# Tuning a minibinder against a Streptomyces MarR regulator

The target is a MarR family winged helix-turn-helix transcriptional regulator from Streptomyces. The site is mostly helical, with a stretch rich in leucine and methionine near the C-terminus, an aromatic patch, and a short helix running into a loop. Everything said here about binding, structures and outcomes alike, comes from computational prediction rather than measurement.

Target sequence: MDACTGELAELGLETKEFFVLAEVEALPYPAEIATALLLPRASVTVYVRNLVAKGVIRREIDDADLRRHRLVLTAEGTEARDRARAVLAAEYDRRLARITPRDRTELQRMLQEMLSPA

Starting binder, 94 residues: SEAARRRTARRIVRLFRRIAGLPDDDEDSPNARRMQDILVRLSRARSPAERERLLEQLARELEKDPGGEFLAIDVLAAAGNPSPAKLFRKLLGQ

Predicted complex (target, then binder):
């Protein structure tokens, strides 16, 4: 069982809800968040609905395109995002410590070599 | 070469498994072989739609292992999807 999941639950967030929440400031549109996170649009719709119900984001009509809703972090949402970032960073640091710093550098290099777009 | 891509994919999956806390010598497990196959196919993929589908498949395989959500973000960064990678680097203090 992932200890990070319990800590996020104490903040009222599932892991994928956090990833969505973390993108809102840079990508305030659900369709764009779905593309960036490689998540189905229907799933992002559910995560956004849950985040709105939790009071960490709100929807507003986009002045530039009245057919779209823009997502906005609330003050509570900014705080939750920042606290969740710290929890997730600590979890990932703990896991990365299972390989050496040289291995971490090599992993990054190998992923870039194999997966970079041409 | 195809052999070189396969060797690199094996090395990547070995490190993924170490990060998850899984044994090194189980590189022939069905899950490990699936991830290796997906990585090789990604290294050859030519269309954005094919890349997106393969990245989704890899993320689903990674999420089966402990902490695989974070590794999925590293994969997105390497695949040229900088928004999740930018967040991930911030989480790591990079």

In the starting model, binder helix 1 lays I12, L15 and F16 against the target surface around L107 and L111. From helix 4, binder F70 and I73 reach target Y92 and F19 respectively. This design is our current lead, and each mutant is built from, and compared with, whichever design leads at the time. Mutations always refer to the binder.

## 1. A85F

A85F leaves predicted binding about where it was. Neither alanine nor phenylalanine at this loop position holds a steady contact with the target. Elsewhere, binder F70 picks up target C4 and binder L92 picks up target A89, to no evident benefit, and the mutation is dropped.

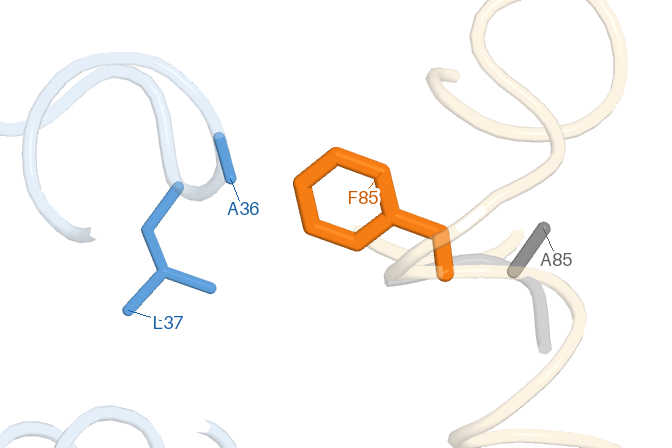
A85F is shown near target A36 and L37, with the old side chain gray, the new one orange and target residues blue. These views use one predicted model apiece and draw its polar contacts as dashes; a bond that most other predictions lack is treated as absent in the text.

## 2. V40T and L76V

The pair V40T and L76V is neither favored nor disfavored by the calculation. Threonine in helix 2 grazes target M114 just as valine does, and the shortened side chain in helix 4 still rests against target L38. With those contacts preserved, the current lead stands.

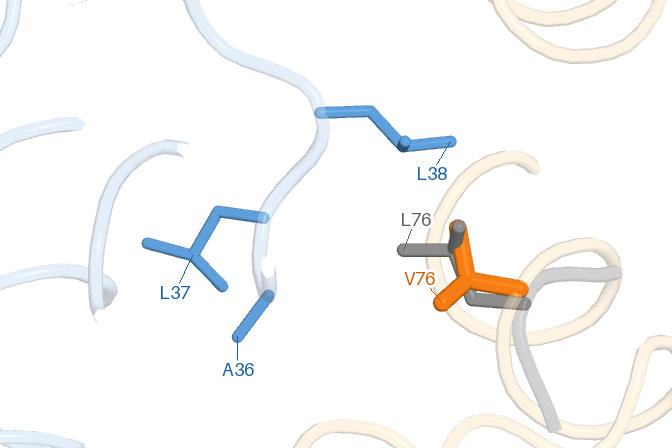
L76V is shown beside target A36, L37 and L38.

## 3. G67K and S83T

Together, G67K and S83T come out level with the current lead and are not kept. These loop positions give up faint contacts with target R95 and A36 respectively. The pose shifts: binder A20 gains a backbone hydrogen bond to target R98, while binder R51 leaves target P117 and binder E69 leaves target F19. The gains and losses may cancel.

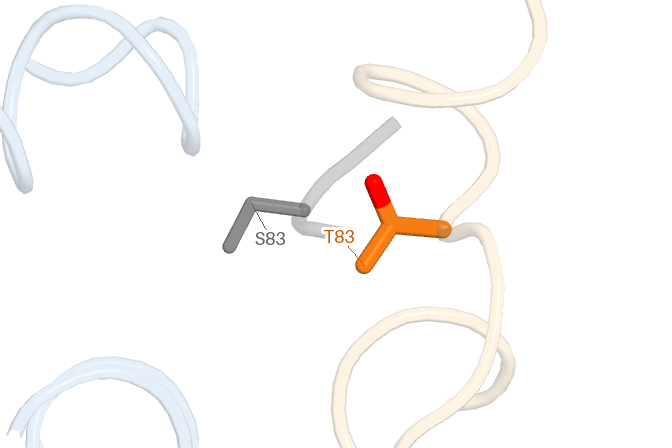
S83T is shown with the old binder laid onto the new pose and no target residue near enough to draw.

## 4. T8S and L92V

With T8S and L92V, the binder is predicted to bind about as tightly as before. The smaller serine in helix 1 keeps target M114 but lets go of M110, while valine in the C-terminal loop finds target A89, which leucine does not steadily reach. Neither mutation is carried forward.

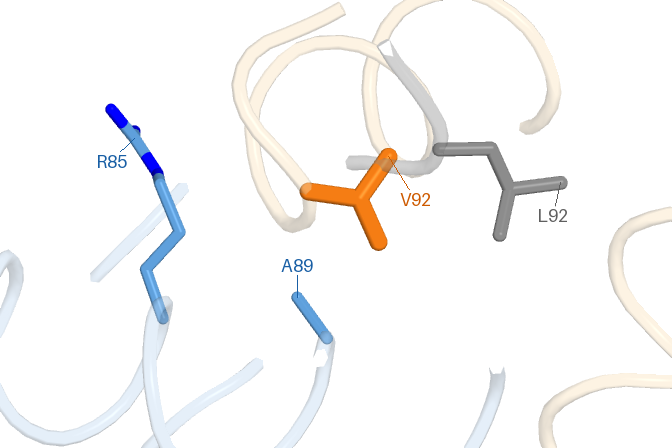
L92V is shown near target R85 and A89, with the old binder superposed on the new pose.

## 5. V40L

V40L makes no real difference to the score. Leucine only brushes target M114, like valine and threonine before it, so this position seems too peripheral for such modest changes to matter. Valine stays.

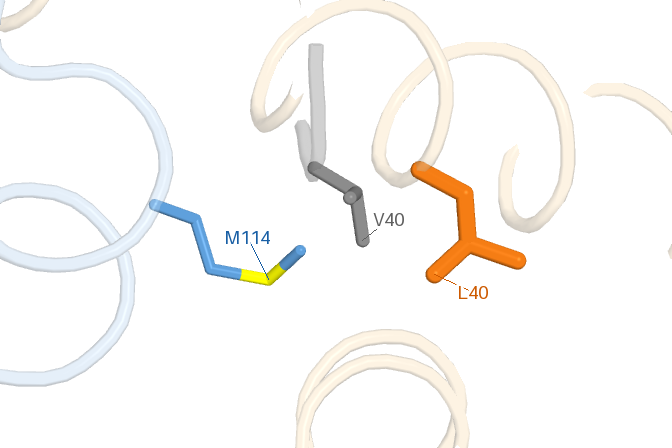
V40L is shown next to target M114.

## 6. F70W

The calculation is indifferent to F70W. Tryptophan in helix 4 retains phenylalanine's contacts with target L88, E91 and Y92 and extends to C4. The patch apparently has room for a larger ring without rewarding it, and the current lead keeps phenylalanine.

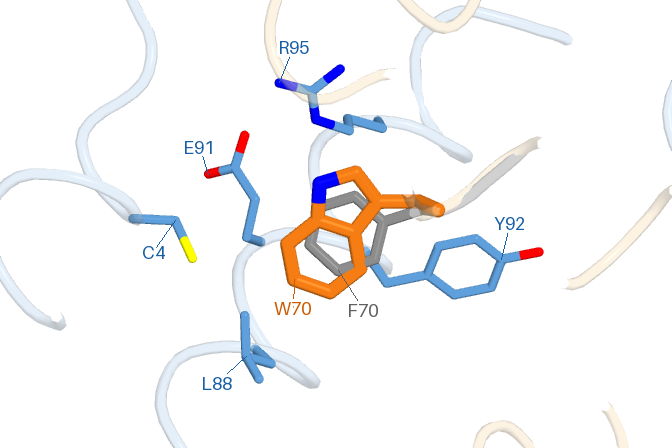
F70W is shown among target C4, L88, E91, Y92 and R95.

## 7. P84S

P84S is also equivalent by the score. The loop proline lies at the fringe of target E23 and A36, and serine has no consistent partner, so there is probably little to lose. The starting design remains the current lead.

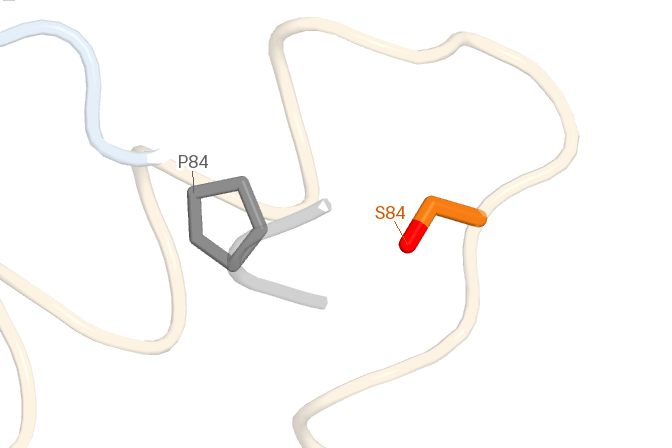
P84S is shown with the old binder overlaid on the new pose and no target residue within drawing range.

## 8. E63R

The E63R mutant is predicted to bind more tightly and becomes the current lead. Glutamate in helix 3 forms a salt bridge with target K16. Arginine gives that up, hydrogen bonds to the backbone of target L37 and L38, and lies against target L39.

Here a target helix ends in a loop, an arrangement that typically leaves carbonyl oxygens free. Arginine can donate hydrogen bonds to them and glutamate cannot, which plausibly outweighs the lost ion pair. New contacts also appear farther off, including binder P84 with target A26 and binder L87 with target R85.

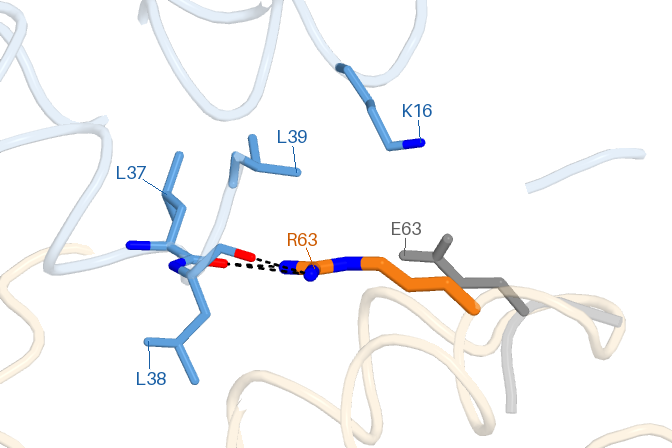
E63R is shown with target K16, L37, L38 and L39.

## 9. L39R and A79M

Combining L39R with A79M is strongly disfavored by the calculation, and both are discarded. The original residues, in helices 2 and 4, lightly touch target L115, with the leucine also near target M114; neither replacement keeps a steady contact. The pose shifts, binder S43 leaves target M114, and the backbones of binder I19 and A20 lose their hydrogen bonds to target R95. Added charge or bulk beside this nonpolar surface may unseat the binder, but we cannot say which mutation is responsible.

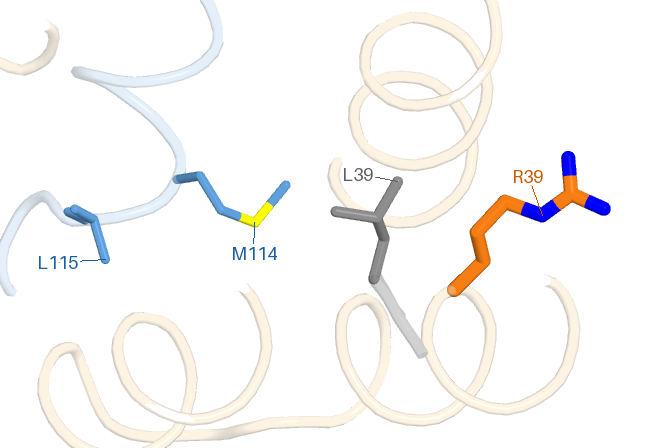
Binder mutation L39R is shown near target M114 and L115.

## 10. I12F and R63Q

The mutant carrying I12F and R63Q is predicted to bind far more weakly, so the current lead is unchanged. Phenylalanine meets the same target residues as isoleucine, namely L107, M110, L111 and M114. Its neighbors adjust, however: binder T8 loses target M114, and binder R11 loses target M110 while gaining a salt bridge to target D103. Glutamine, meanwhile, makes none of arginine's hydrogen bonds to the target backbone. Crowding along helix 1, the loss of those bonds, or both could explain the drop.

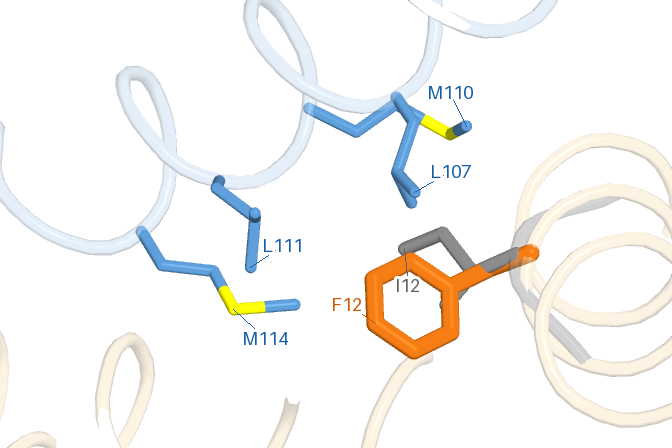
I12F is shown against target L107, M110, L111 and M114.

## 11. E56R and A72V

E56R with A72V is superior by the score, and both join E63R in the current lead. Where glutamate in helix 3 only skims target L38, arginine lies against it and hydrogen bonds to the backbone of target L39. Valine in helix 4 adds a slight contact with target L37. Another donor reaching this loop is an attractive explanation, although neither mutation is tested alone.

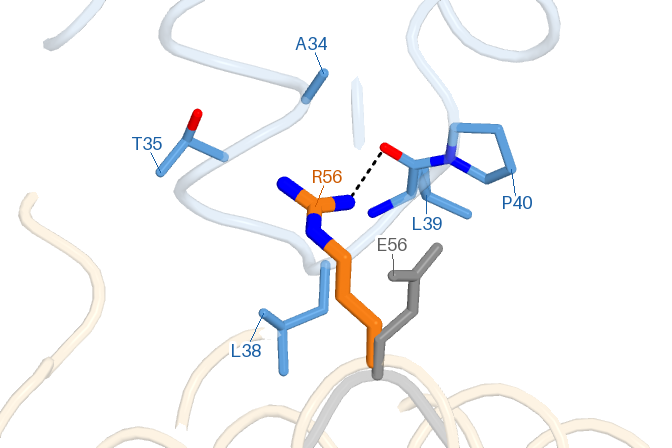
E56R is shown with target A34, T35, L38, L39 and P40.

## 12. G67N and V72W

G67N with V72W is inferior by the score and is set aside. Locally, both look productive. Asparagine hydrogen bonds to target R95, which glycine hardly reaches, and tryptophan contacts target F19, L37 and L39 and bonds to the L37 backbone.

But binder I19 and A20 lose their backbone bonds to target R95, and binder R63 loses its bond to target L37. The new side chains appear to compete for partners that the binder already uses.

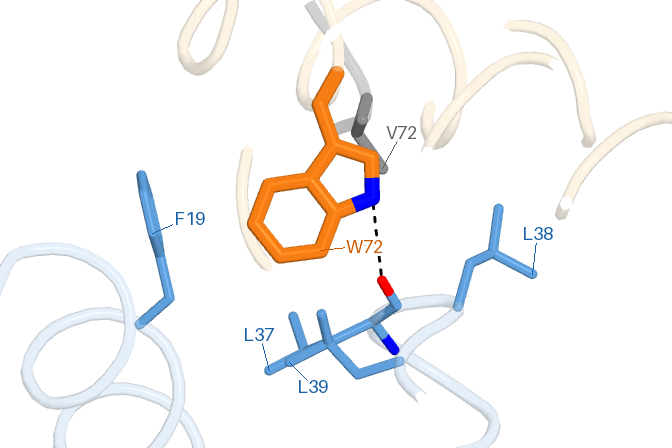
V72W is shown beside target F19, L37, L38 and L39.

## 13. L71V

Predicted binding is essentially unchanged by L71V. Shortening this helix 4 residue removes a marginal contact with target Y92, and binder A78 slips away from target Q112. Neither contact seems to count for much, and leucine is retained.

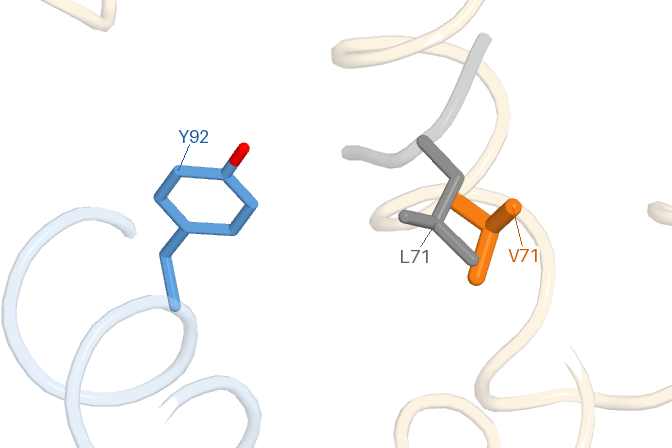
L71V is shown near target Y92.

## 14. A78L and A79L

The calculation disfavors A78L together with A79L, so both alanines stay. Binder A78 fits against target L111, Q112 and L115, whereas leucine there meets Q108 and L111. Leucine at binder position 79 makes firmer contact with target L115.

Farther away, binder I19 and A20 again lose their bonds to target R95, and binder F88 leaves target F19. The extra bulk may prop helix 4 away from the target and disturb the wider fit.

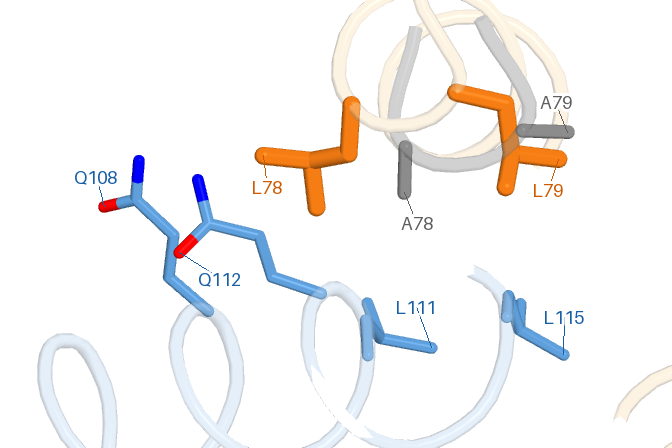
A78L and A79L are shown against target Q108, L111, Q112 and L115.

## 15. R63E and A79S

With R63E and A79S, the binder is predicted to bind more weakly, and the current lead holds. Glutamate recovers the salt bridge to target K16 but forfeits the backbone bonds to target L37 and L38. Serine, like alanine, only grazes target L115 and P117. The result agrees with mutant 8 in favoring arginine at position 63, though a cost from serine cannot be excluded.

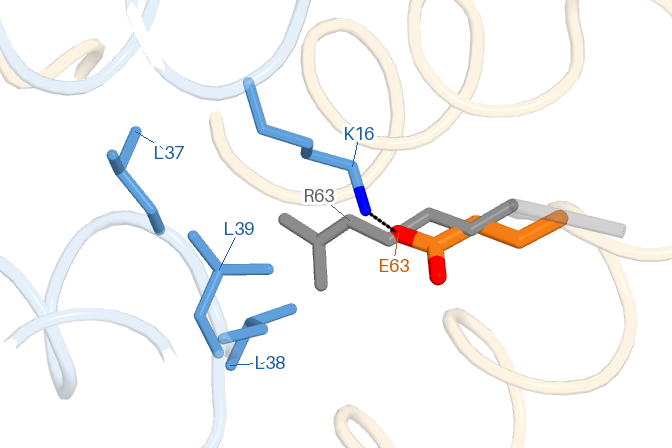
R63E is shown with target K16, L37, L38 and L39.

## 16. A20Q and A85L

A20Q plus A85L is on a par with the current lead and is not adopted. In helix 1, alanine's backbone bonds to target R95 and R98 give way to a glutamine side-chain bond to R95, and binder I19 loses its own bond to that arginine. Leucine in the loop gives up faint contacts with target A22 and E23. The glutamine bond and a new backbone bond between binder S43 and target M114 may compensate.

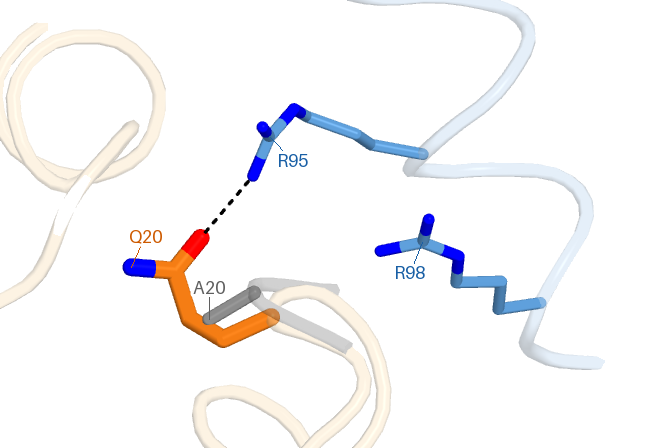
A20Q is shown beside target R95 and R98.

## 17. L76R and L91S

L76R with L91S is favored by the calculation, and both are kept. Leucine in helix 4 rests on target L38, whereas arginine forms a salt bridge with target E23, lies against target A36 and hydrogen bonds to its backbone. Serine in the C-terminal loop brushes target Y92 and L96, where the leucine it replaces has no steady contact in the current lead.

Binder P84 also regains target A26, and binder L92 reaches target L107. The arginine's polar contacts offer the more obvious explanation, but a resettled loop could contribute, and the pair does not separate the two.

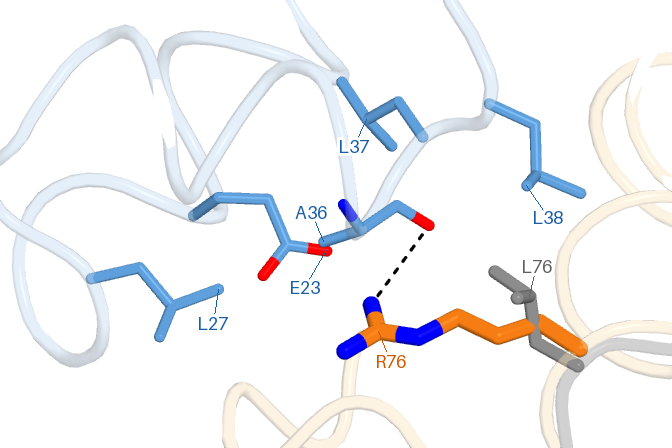
L76R is shown with target E23, L27, A36, L37 and L38.

## The final design

The best design carries E56R, E63R, A72V, L76R and L91S. It is far superior to the start by the score, and its interface is predicted with confidence.

Final sequence: SEAARRRTARRIVRLFRRIAGLPDDDEDSPNARRMQDILVRLSRARSPAERERLLRQLARELRKDPGGEFLVIDVRAAAGNPSPAKLFRKSLGQ

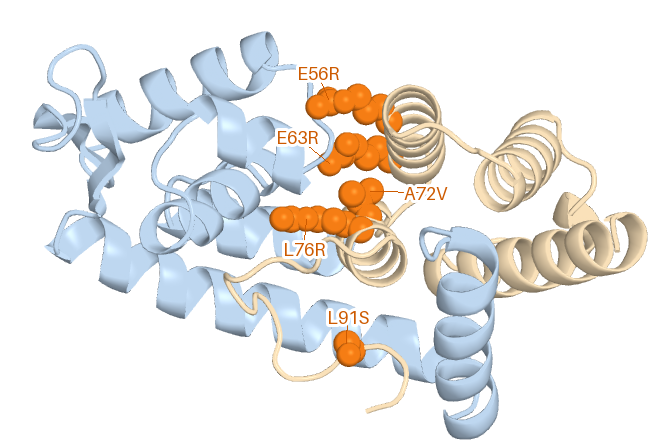
The whole final complex is shown with the target pale blue, the binder pale orange and side chains that differ from the start as orange spheres.

## What this target wants from a binder

The predictions favor a nonpolar core with hydrogen bond donors at its edge. Binder I12, L15 and F16 cover the target surface around L107 and L111, while binder L42, V75 and the small A78 meet target L115. Binder F70, I73 and F88 supply aromatic and aliphatic surface for the patch around target F19 and Y92, and binder D74 hydrogen bonds to that tyrosine. Most of these positions are never varied, so their roles are read from the models.

The clearest preference is for long, positively charged donors near the target backbone from A36 to L39. Every improved mutant places an arginine there, at binder position 63, 56 or 76, with the last also pairing with target E23. Only position 63 is tested in isolation, and there arginine is preferred despite the like charge of target K16 nearby.

The predictions argue against extra bulk or charge facing the target's C-terminal helix, at binder positions 12, 39, 78 and 79, although all that evidence comes from paired mutations. Changes at fringe positions such as 40, 71 and 85 offer little. Favored designs keep the backbone of binder I19 and A20 bonded to target R95, and avoid side chains that win new contacts by displacing the hydrogen bonds of binder R63.